# Side-chain replacements in a minibinder against bacterial acylphosphatase

The target was a bacterial acylphosphatase, a small enzyme that hydrolyzes acyl phosphates. The binder was a helical miniprotein of 74 residues.

Target sequence: MPCLHCIVEGRVQGVGFRYFAENQALALGLSGWVRNLRDGSVETEAEGPREALEQYLAALRRGPAFARVSALRETWSEAEGRLQGFRVERTL

Starting binder: MDVYSEALREAARIVREAVRRGESIEELFRKLEELKERYLREHEDVDEFELFDALVGGLNVALPEEARRRAARQ

Co-folded model of the target and the binder:
């Protein structure tokens, strides 16, 4: 089962991006997580069927209406199967 | 349910009602700002950035796709 890791850059924090990603992932039946990084980017990891992950990736490239995605780095790997559900992580 | 999830859901409710009444995007953001200020007064350990991000999350869920795109261009 594939795993997708993304770093999303641009105006992507403070625009509801993590919740947008969560909604997309849940609708696609993906497991994983999403978080803000201190450098202003958004990081996410998702596991699931390849077709669902491709749709998730497409959604991340679009972003929610108030986001402006300038770059996205994607990395594909094999899932370890440890992720259950999808969660939004908060910066502390 | 944590405070940010509560805020997101309340923002969505407010936005849905405001859309039904035909309120402008400016009015929607004013309401979100008021909601943010209320949460900051009522909750000691709430982070303002995380709170506003969740409120915009609620707006994204509740606002129709066409209206979201139009508002984002303004």
């Amino acid at each position: 089962m594939p795993c997708l890791h993304c770093i999303v850059e641009g105006r992507v924090q403070g625009v509801g991006f993590r919740y947008f990603a969560e909604n997309q992932a849940l609708a696609l039946g993906l497991s994983g997580w999403v978080r803000n990084l201190r450098d202003g980017s958004v990081e996410t990891e998702a596991e699931g069927p390849r077709e669902a992950l491709e749709q998730y990736l497409a959604a991340l490239r679009r972003g929610p209406a108030f986001a402006r995605v300038s770059a996205l780095r994607e990395t594909w790997s094999e899932a370890e199967g440890r992720l259950q559900g999808f969660r939004v992580e908060r910066t502390l | 349910m944590d405070v940010y999830s509560e805020a997101l859901r309340e923002a969505a409710r407010i936005v849905r009602e405001a859309v039904r009444r035909g309120e402008s995007i400016e009015e929607l953001f004013r309401k979100l700002e008021e909601l943010k200020e209320r949460y900051l007064r009522e909750h000691e350990d709430v982070d303002e950035f995380e709170l506003f991000d969740a409120l915009v999350g609620g707006l994204n869920v509740a606002l129709p796709e066409e209206a979201r795109r139009r508002a984002a261009r303004q």

The site on the target included a loop from Gln13 to Gly16, the following helix with Arg18 and Tyr19, a second loop bearing Ala65 and Phe66, and the tail from Arg90 to Leu92.

All structures and binding effects described here were computed, not measured. Each variant was made from the running best, initially the starting binder, and compared with it.

## E50D/R68A

Binder Glu50, in helix 3, formed a salt bridge with target Arg18, lay against Arg90 and hydrogen-bonded to the Thr91 backbone. Binder Arg68, in helix 4, rested on target Ala65. The E50D/R68A mutant was predicted to bind far less avidly than the running best.

Asp50 kept the bridge and backbone bond but left target Arg90, while Ala68 made no lasting contact. Binder Asp53 also lost hold of target Gly14. The shorter acid may have shifted helix 3, though the two replacements could not be judged separately.

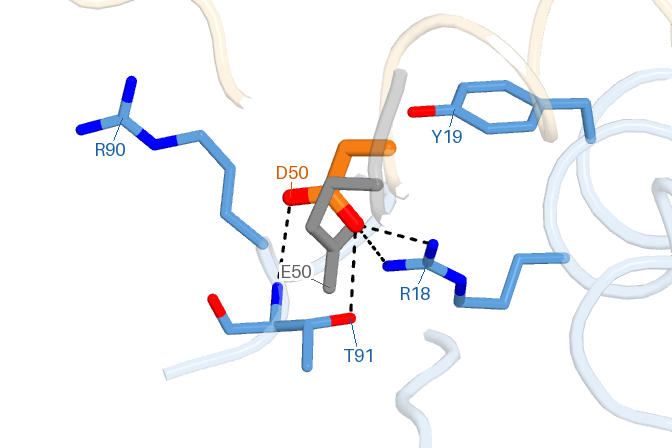
E50D with target Arg18, Tyr19, Arg90 and Thr91, showing the old side chain in gray, the new one in orange and target residues in blue. The close-ups each come from a single predicted structure, whose polar contacts are dashed; the text goes by what most predictions agree on, which may be fewer bonds.

## D53N

Binder Asp53, in helix 3, hydrogen-bonded to the backbone of target Gly14, Val15 and Gly16 and formed a salt bridge with Arg18. Computationally, the binder carrying D53N bound very unfavorably compared with the running best.

It could not be placed reliably on the target. Asparagine is similar in size but neutral, so this pocket of backbone NH groups beside an arginine probably needed the negative charge.

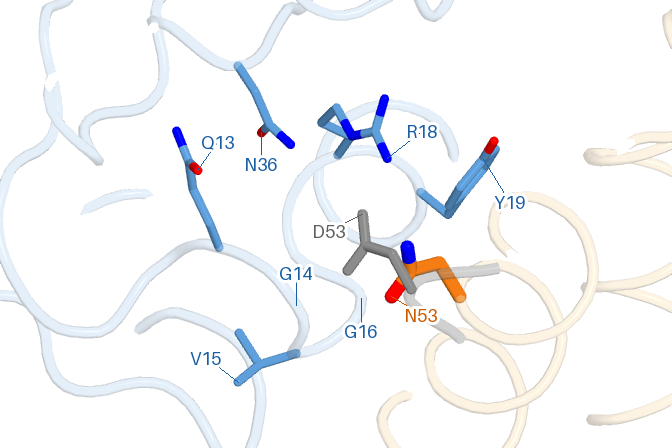
D53N with target Gln13 to Gly16, Arg18, Tyr19 and Asn36.

## G57N

Binder Gly57, in helix 3, only grazed target Gly16 and Tyr19. With G57N, the predicted affinity was severely compromised.

No dependable binding arrangement emerged. Glycine likely let the helix approach closely, leaving no room for asparagine. A residue can matter for the space it leaves empty.

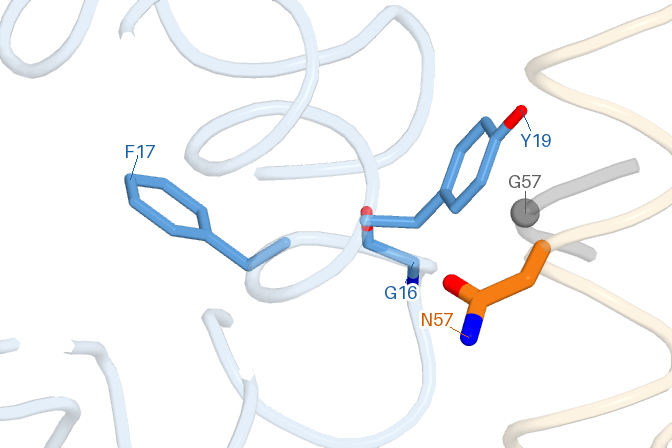
G57N with target Gly16, Phe17 and Tyr19.

## E50Q/L59I

Binder Glu50 paired with target Arg18 and touched the tail, while binder Leu59, also in helix 3, leaned on target Phe66. When it came to E50Q/L59I, modelled binding got much worse.

The position of the binder became uncertain. Glutamine cannot form a salt bridge, and isoleucine branches closer to the backbone than leucine; either change could have been responsible.

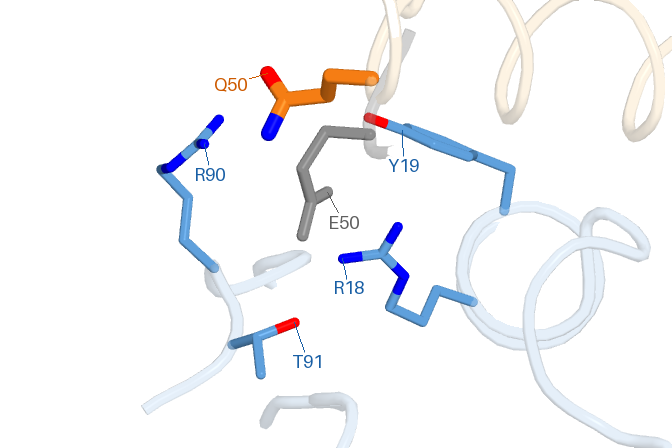
E50Q with target Arg18, Tyr19, Arg90 and Thr91.

## F49N/N60H

In helix 3, binder Phe49 covered target Gln13 and Gly14, and binder Asn60 hydrogen-bonded to the Val15 backbone. The calculation marked F49N/N60H as strongly affinity-reducing.

The model settled on no trustworthy complex. Losing the aromatic cover, forcing a ring into the place of a small amide, or both, may have disturbed the grip on this target loop.

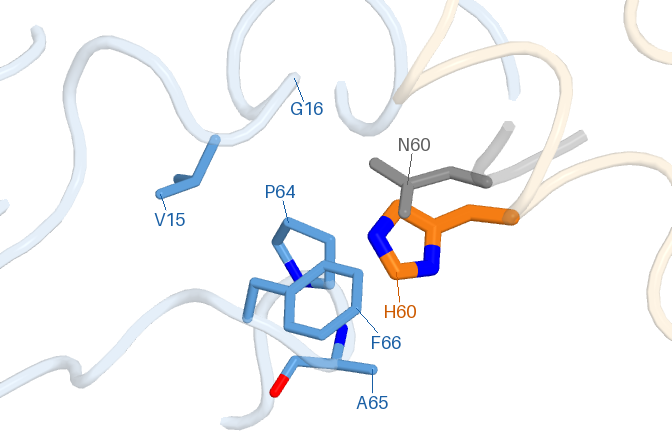
N60H with target Val15, Gly16, Pro64, Ala65 and Phe66.

## A54V

Binder Ala54, in helix 3, sat against target Tyr19. The A54V mutant was expected to bind far less avidly than the running best.

Val54 still touched that tyrosine, but binder Phe29 lost target Phe66. Valine's extra methyl groups may have wedged a tight junction apart, with effects across the interface.

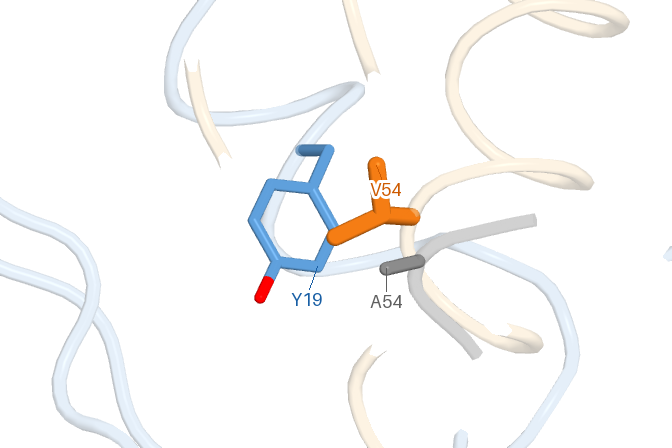
A54V with target Tyr19.

## Y4E

Binder Tyr4, in helix 1, lay against target Arg90. Computationally, the binder carrying Y4E bound unfavorably compared with the running best.

Glu4 formed a salt bridge with that arginine, while binder Glu50 stopped resting against it. An exposed ion pair competes with water and apparently did not replace the broad surface of the ring.

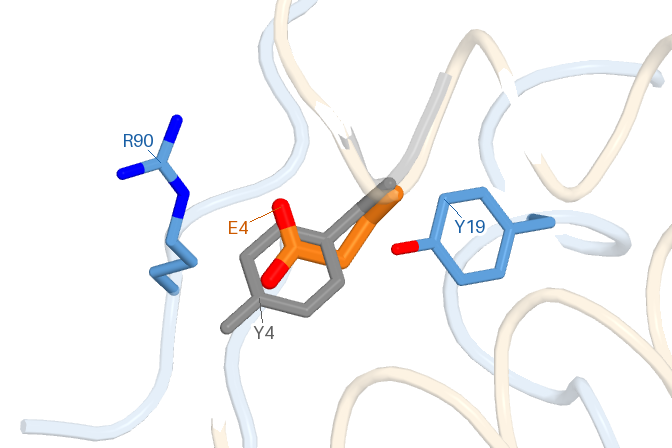
Y4E with target Tyr19 and Arg90.

## A71M

Binder Ala71, in helix 4, touched target Phe66. The predicted affinity of A71M was compromised.

Met71 met the same ring and found no new partner. The contacts did not explain the decline, although a long side chain may have been awkward where a methyl group sufficed.

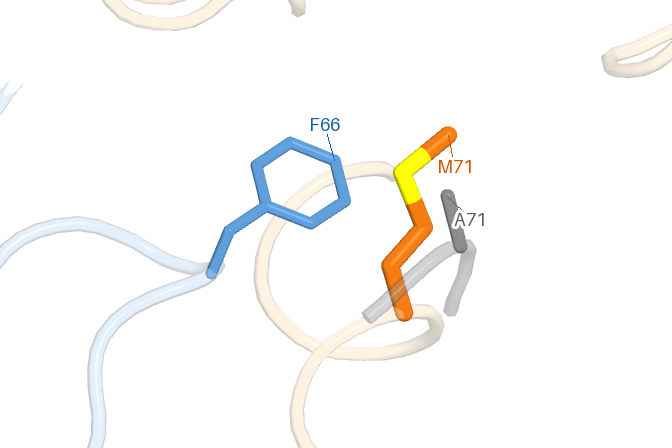
A71M with target Phe66.

## Y4Q/A72H

Binder Tyr4 rested on target Arg90, and binder Ala72, in helix 4, nestled against target Ala65 and Phe66. With Y4Q/A72H, modelled binding got much worse.

Gln4 merely brushed target Tyr19, His72 was only just within reach of target Arg62, and binder Ala71 lost target Phe66. Packing thus thinned at both ends of the site, plausibly through both replacements.

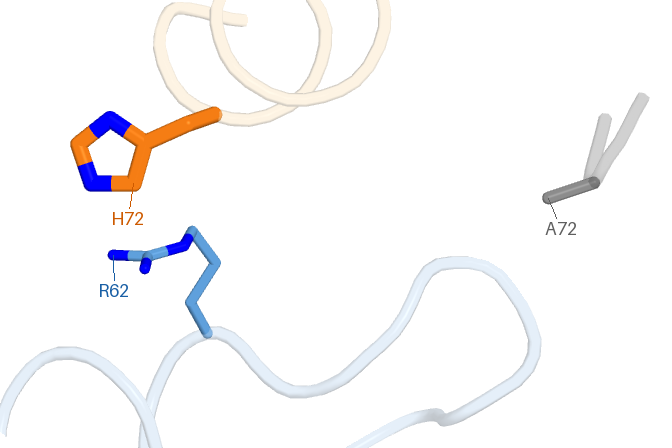
A72H with target Arg62, the old binder laid onto the new pose.

## L59N

Binder Leu59 supplied a nonpolar surface for target Phe66. L59N was classed by the prediction as strongly affinity-reducing.

Asn59 scarcely reached the ring, and binder Ala71 lost it too. A short polar amide was probably a poor substitute in the hydrophobic cluster around that phenylalanine.

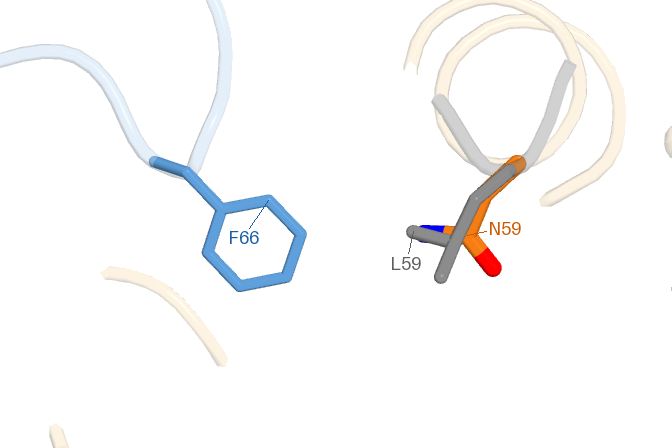
L59N with target Phe66.

## A71Y

Binder Ala71 presented its methyl group to target Phe66. The A71Y mutant was predicted to bind less avidly than the running best.

Tyr71 held no persistent contact with the target. Binder Phe29 lost target Phe66, and binder Ala72 lost target Ala65. Together with A71M, this suggested that the position suited a small residue.

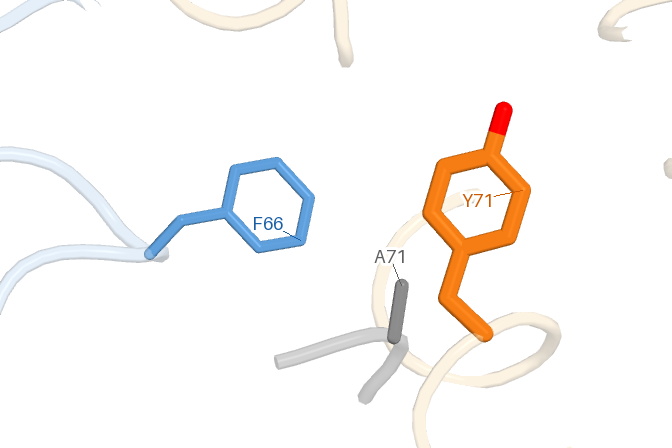
A71Y with target Phe66.

## L8K

Binder Leu8, in helix 1, lay against target Tyr19. In the calculation, the binder carrying L8K bound unfavorably compared with the running best.

Lys8 kept that contact and added a salt bridge to target Glu22. As with Y4E, a new ion pair was not enough, perhaps because leucine covered the aromatic surface better than a flexible, charged chain.

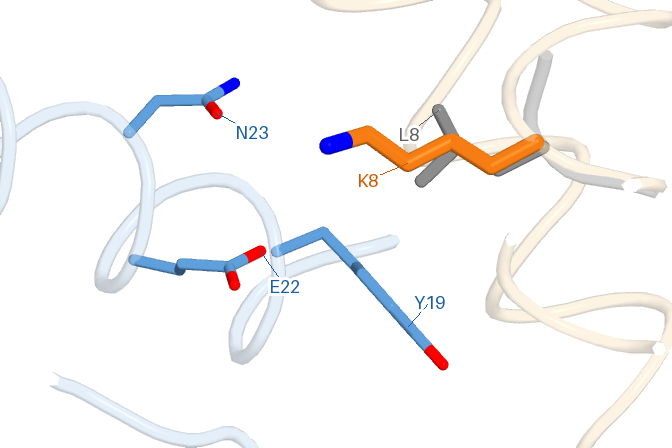
L8K with target Tyr19, Glu22 and Asn23.

## E50D/L59M

Binder Glu50 linked target Arg18 to the tail, and binder Leu59 contacted target Phe66. For E50D/L59M, computed affinity was compromised.

Met59 still reached target Phe66, though binder Ala72 no longer did. Asp50 kept target Arg18 and Thr91 but left Arg90, and binder Asp53 lost its bond to target Gly14. Those last losses occurred in both E50D variants, hinting that glutamate's length mattered, although neither isolated it.

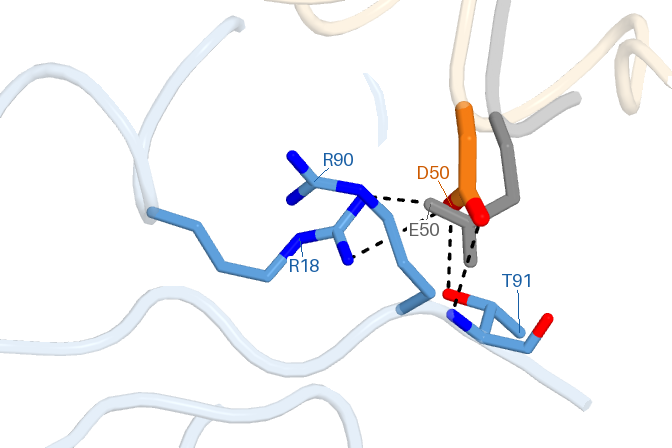
E50D with target Arg18, Arg90 and Thr91.

## N60Q/R69F

Binder Asn60 bonded to the backbone of target Val15, while binder Arg69, in helix 4, only skimmed target Ala65. When it came to N60Q/R69F, predicted binding stayed about where it was, and the running best was retained.

Gln60 kept its bond, added one to the target Ala65 backbone and touched Gly16 and Pro64. Phe69 found no stable partner, and binder Ala72 lost target Phe66. Gains and losses may have cancelled.

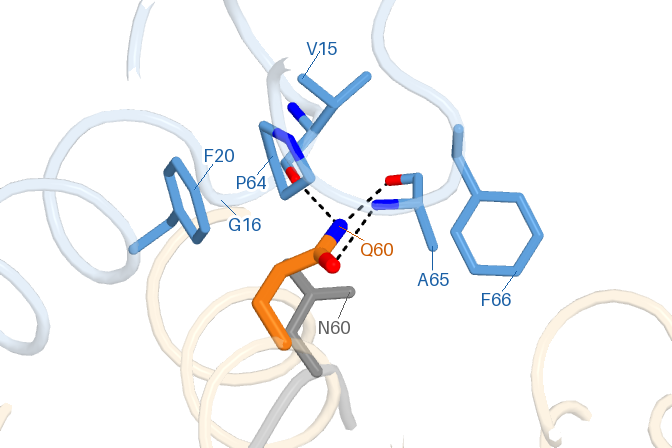
N60Q with target Val15, Gly16, Phe20, Pro64, Ala65 and Phe66.

## V56M

Binder Val56, in helix 3, sat against target Val15 and Gly16. The prediction marked V56M as affinity-enhancing, and it became the running best.

Met56 gave up target Gly16 but kept Val15 and reached Phe66. Its longer nonpolar chain probably filled the space between the two target loops.

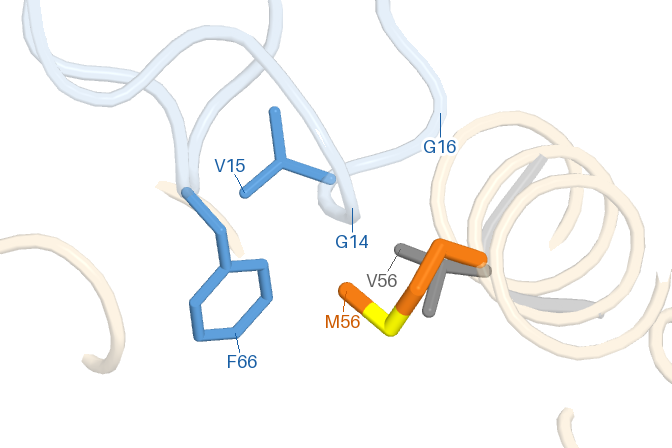
V56M with target Gly14, Val15, Gly16 and Phe66.

## V61Q/R68A

Binder Val61, in helix 3, lightly touched target Asn23, and binder Arg68 rested on target Ala65. The V61Q/R68A mutant was expected to bind far more avidly than the running best, and was carried forward with V56M.

Gln61 and Ala68 hardly contacted the target themselves. However, binder Glu65 gained a salt bridge to target Arg62, and binder Tyr4 reached target Leu92. Binder Arg69 now lay against target Arg62, despite their like charges, and hydrogen-bonded to the Gly63 and Pro64 backbone.

Helix 4 may have settled into a better position, but neither replacement could be credited alone. R68A had also appeared in an unfavorable pair, which suggested that its partner or the background mattered.

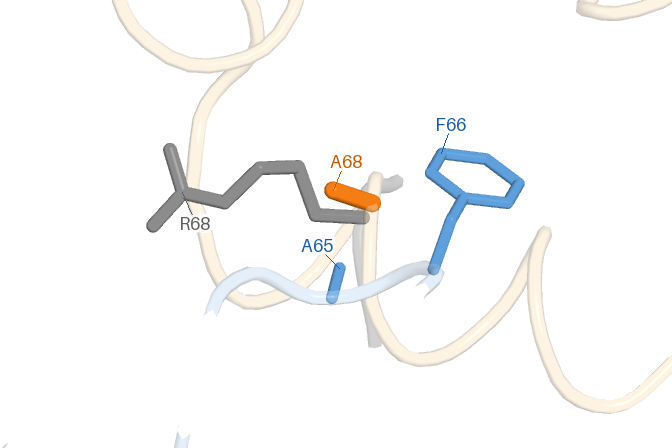
R68A with target Ala65 and Phe66.

## A68Y/R69W

Binder Ala68 just brushed target Ala65 and Phe66. Binder Arg69 touched target Arg62 and Ala65 and bonded to the Gly63 and Pro64 backbone. Computationally, the binder carrying A68Y/R69W bound unfavorably compared with the running best.

Tyr68 lay against target Ala65 and Phe66, but Trp69 kept only Ala65, and binder Tyr4 lost target Leu92. The added aromatic surface probably failed to repay the lost backbone bonds, even with the like charges relieved.

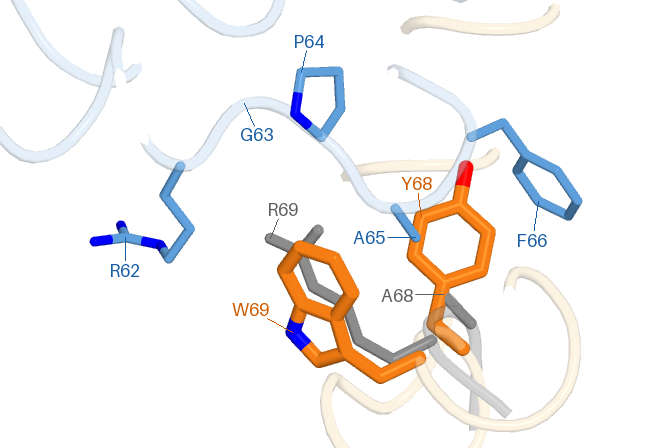
A68Y/R69W with target Arg62, Gly63, Pro64, Ala65 and Phe66.

## The final design

The best design overall carried V56M/V61Q/R68A. It was predicted to bind far better than the starting binder, with a confidently modelled interface.

Final binder: MDVYSEALREAARIVREAVRRGESIEELFRKLEELKERYLREHEDVDEFELFDALMGGLNQALPEEAARRAARQ

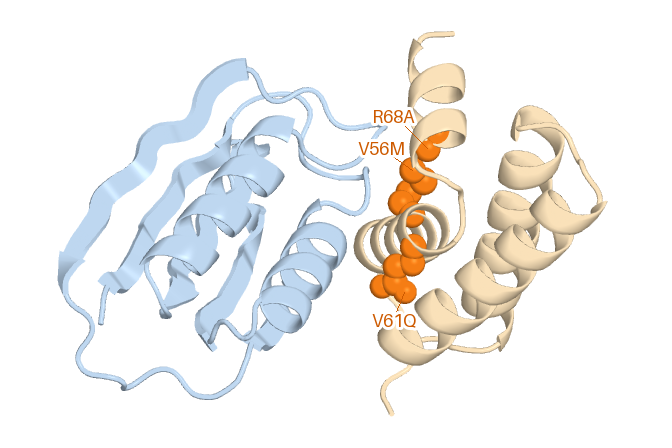
The final complex, with the target in pale blue, the binder in pale orange and side chains that differ from the start as orange spheres.

## What this target wants from a binder

The predictions favored an acidic anchor, with binder Asp53 against the target's Gly14 to Gly16 backbone and Arg18. Paired replacements also supported keeping binder Glu50 between target Arg18 and the tail, Phe49 over target Gly14, and an amide at binder position 60.

Around this anchor, they favored fitted packing: binder Tyr4 on target Arg90, Leu8 on target Tyr19, and Met56 and Leu59 on target Phe66. Binder positions 54, 57 and 71 did best when small. Gln61 and Ala68 were favored together, in a design where binder Glu65 and Arg69 engaged the target from Arg62 to Ala65.

The predictions argued against neutralizing the anchor, crowding the small positions, making binder position 59 polar, or trading the packing at positions 4 and 8 for salt bridges. More contacts did not by themselves mean stronger predicted binding.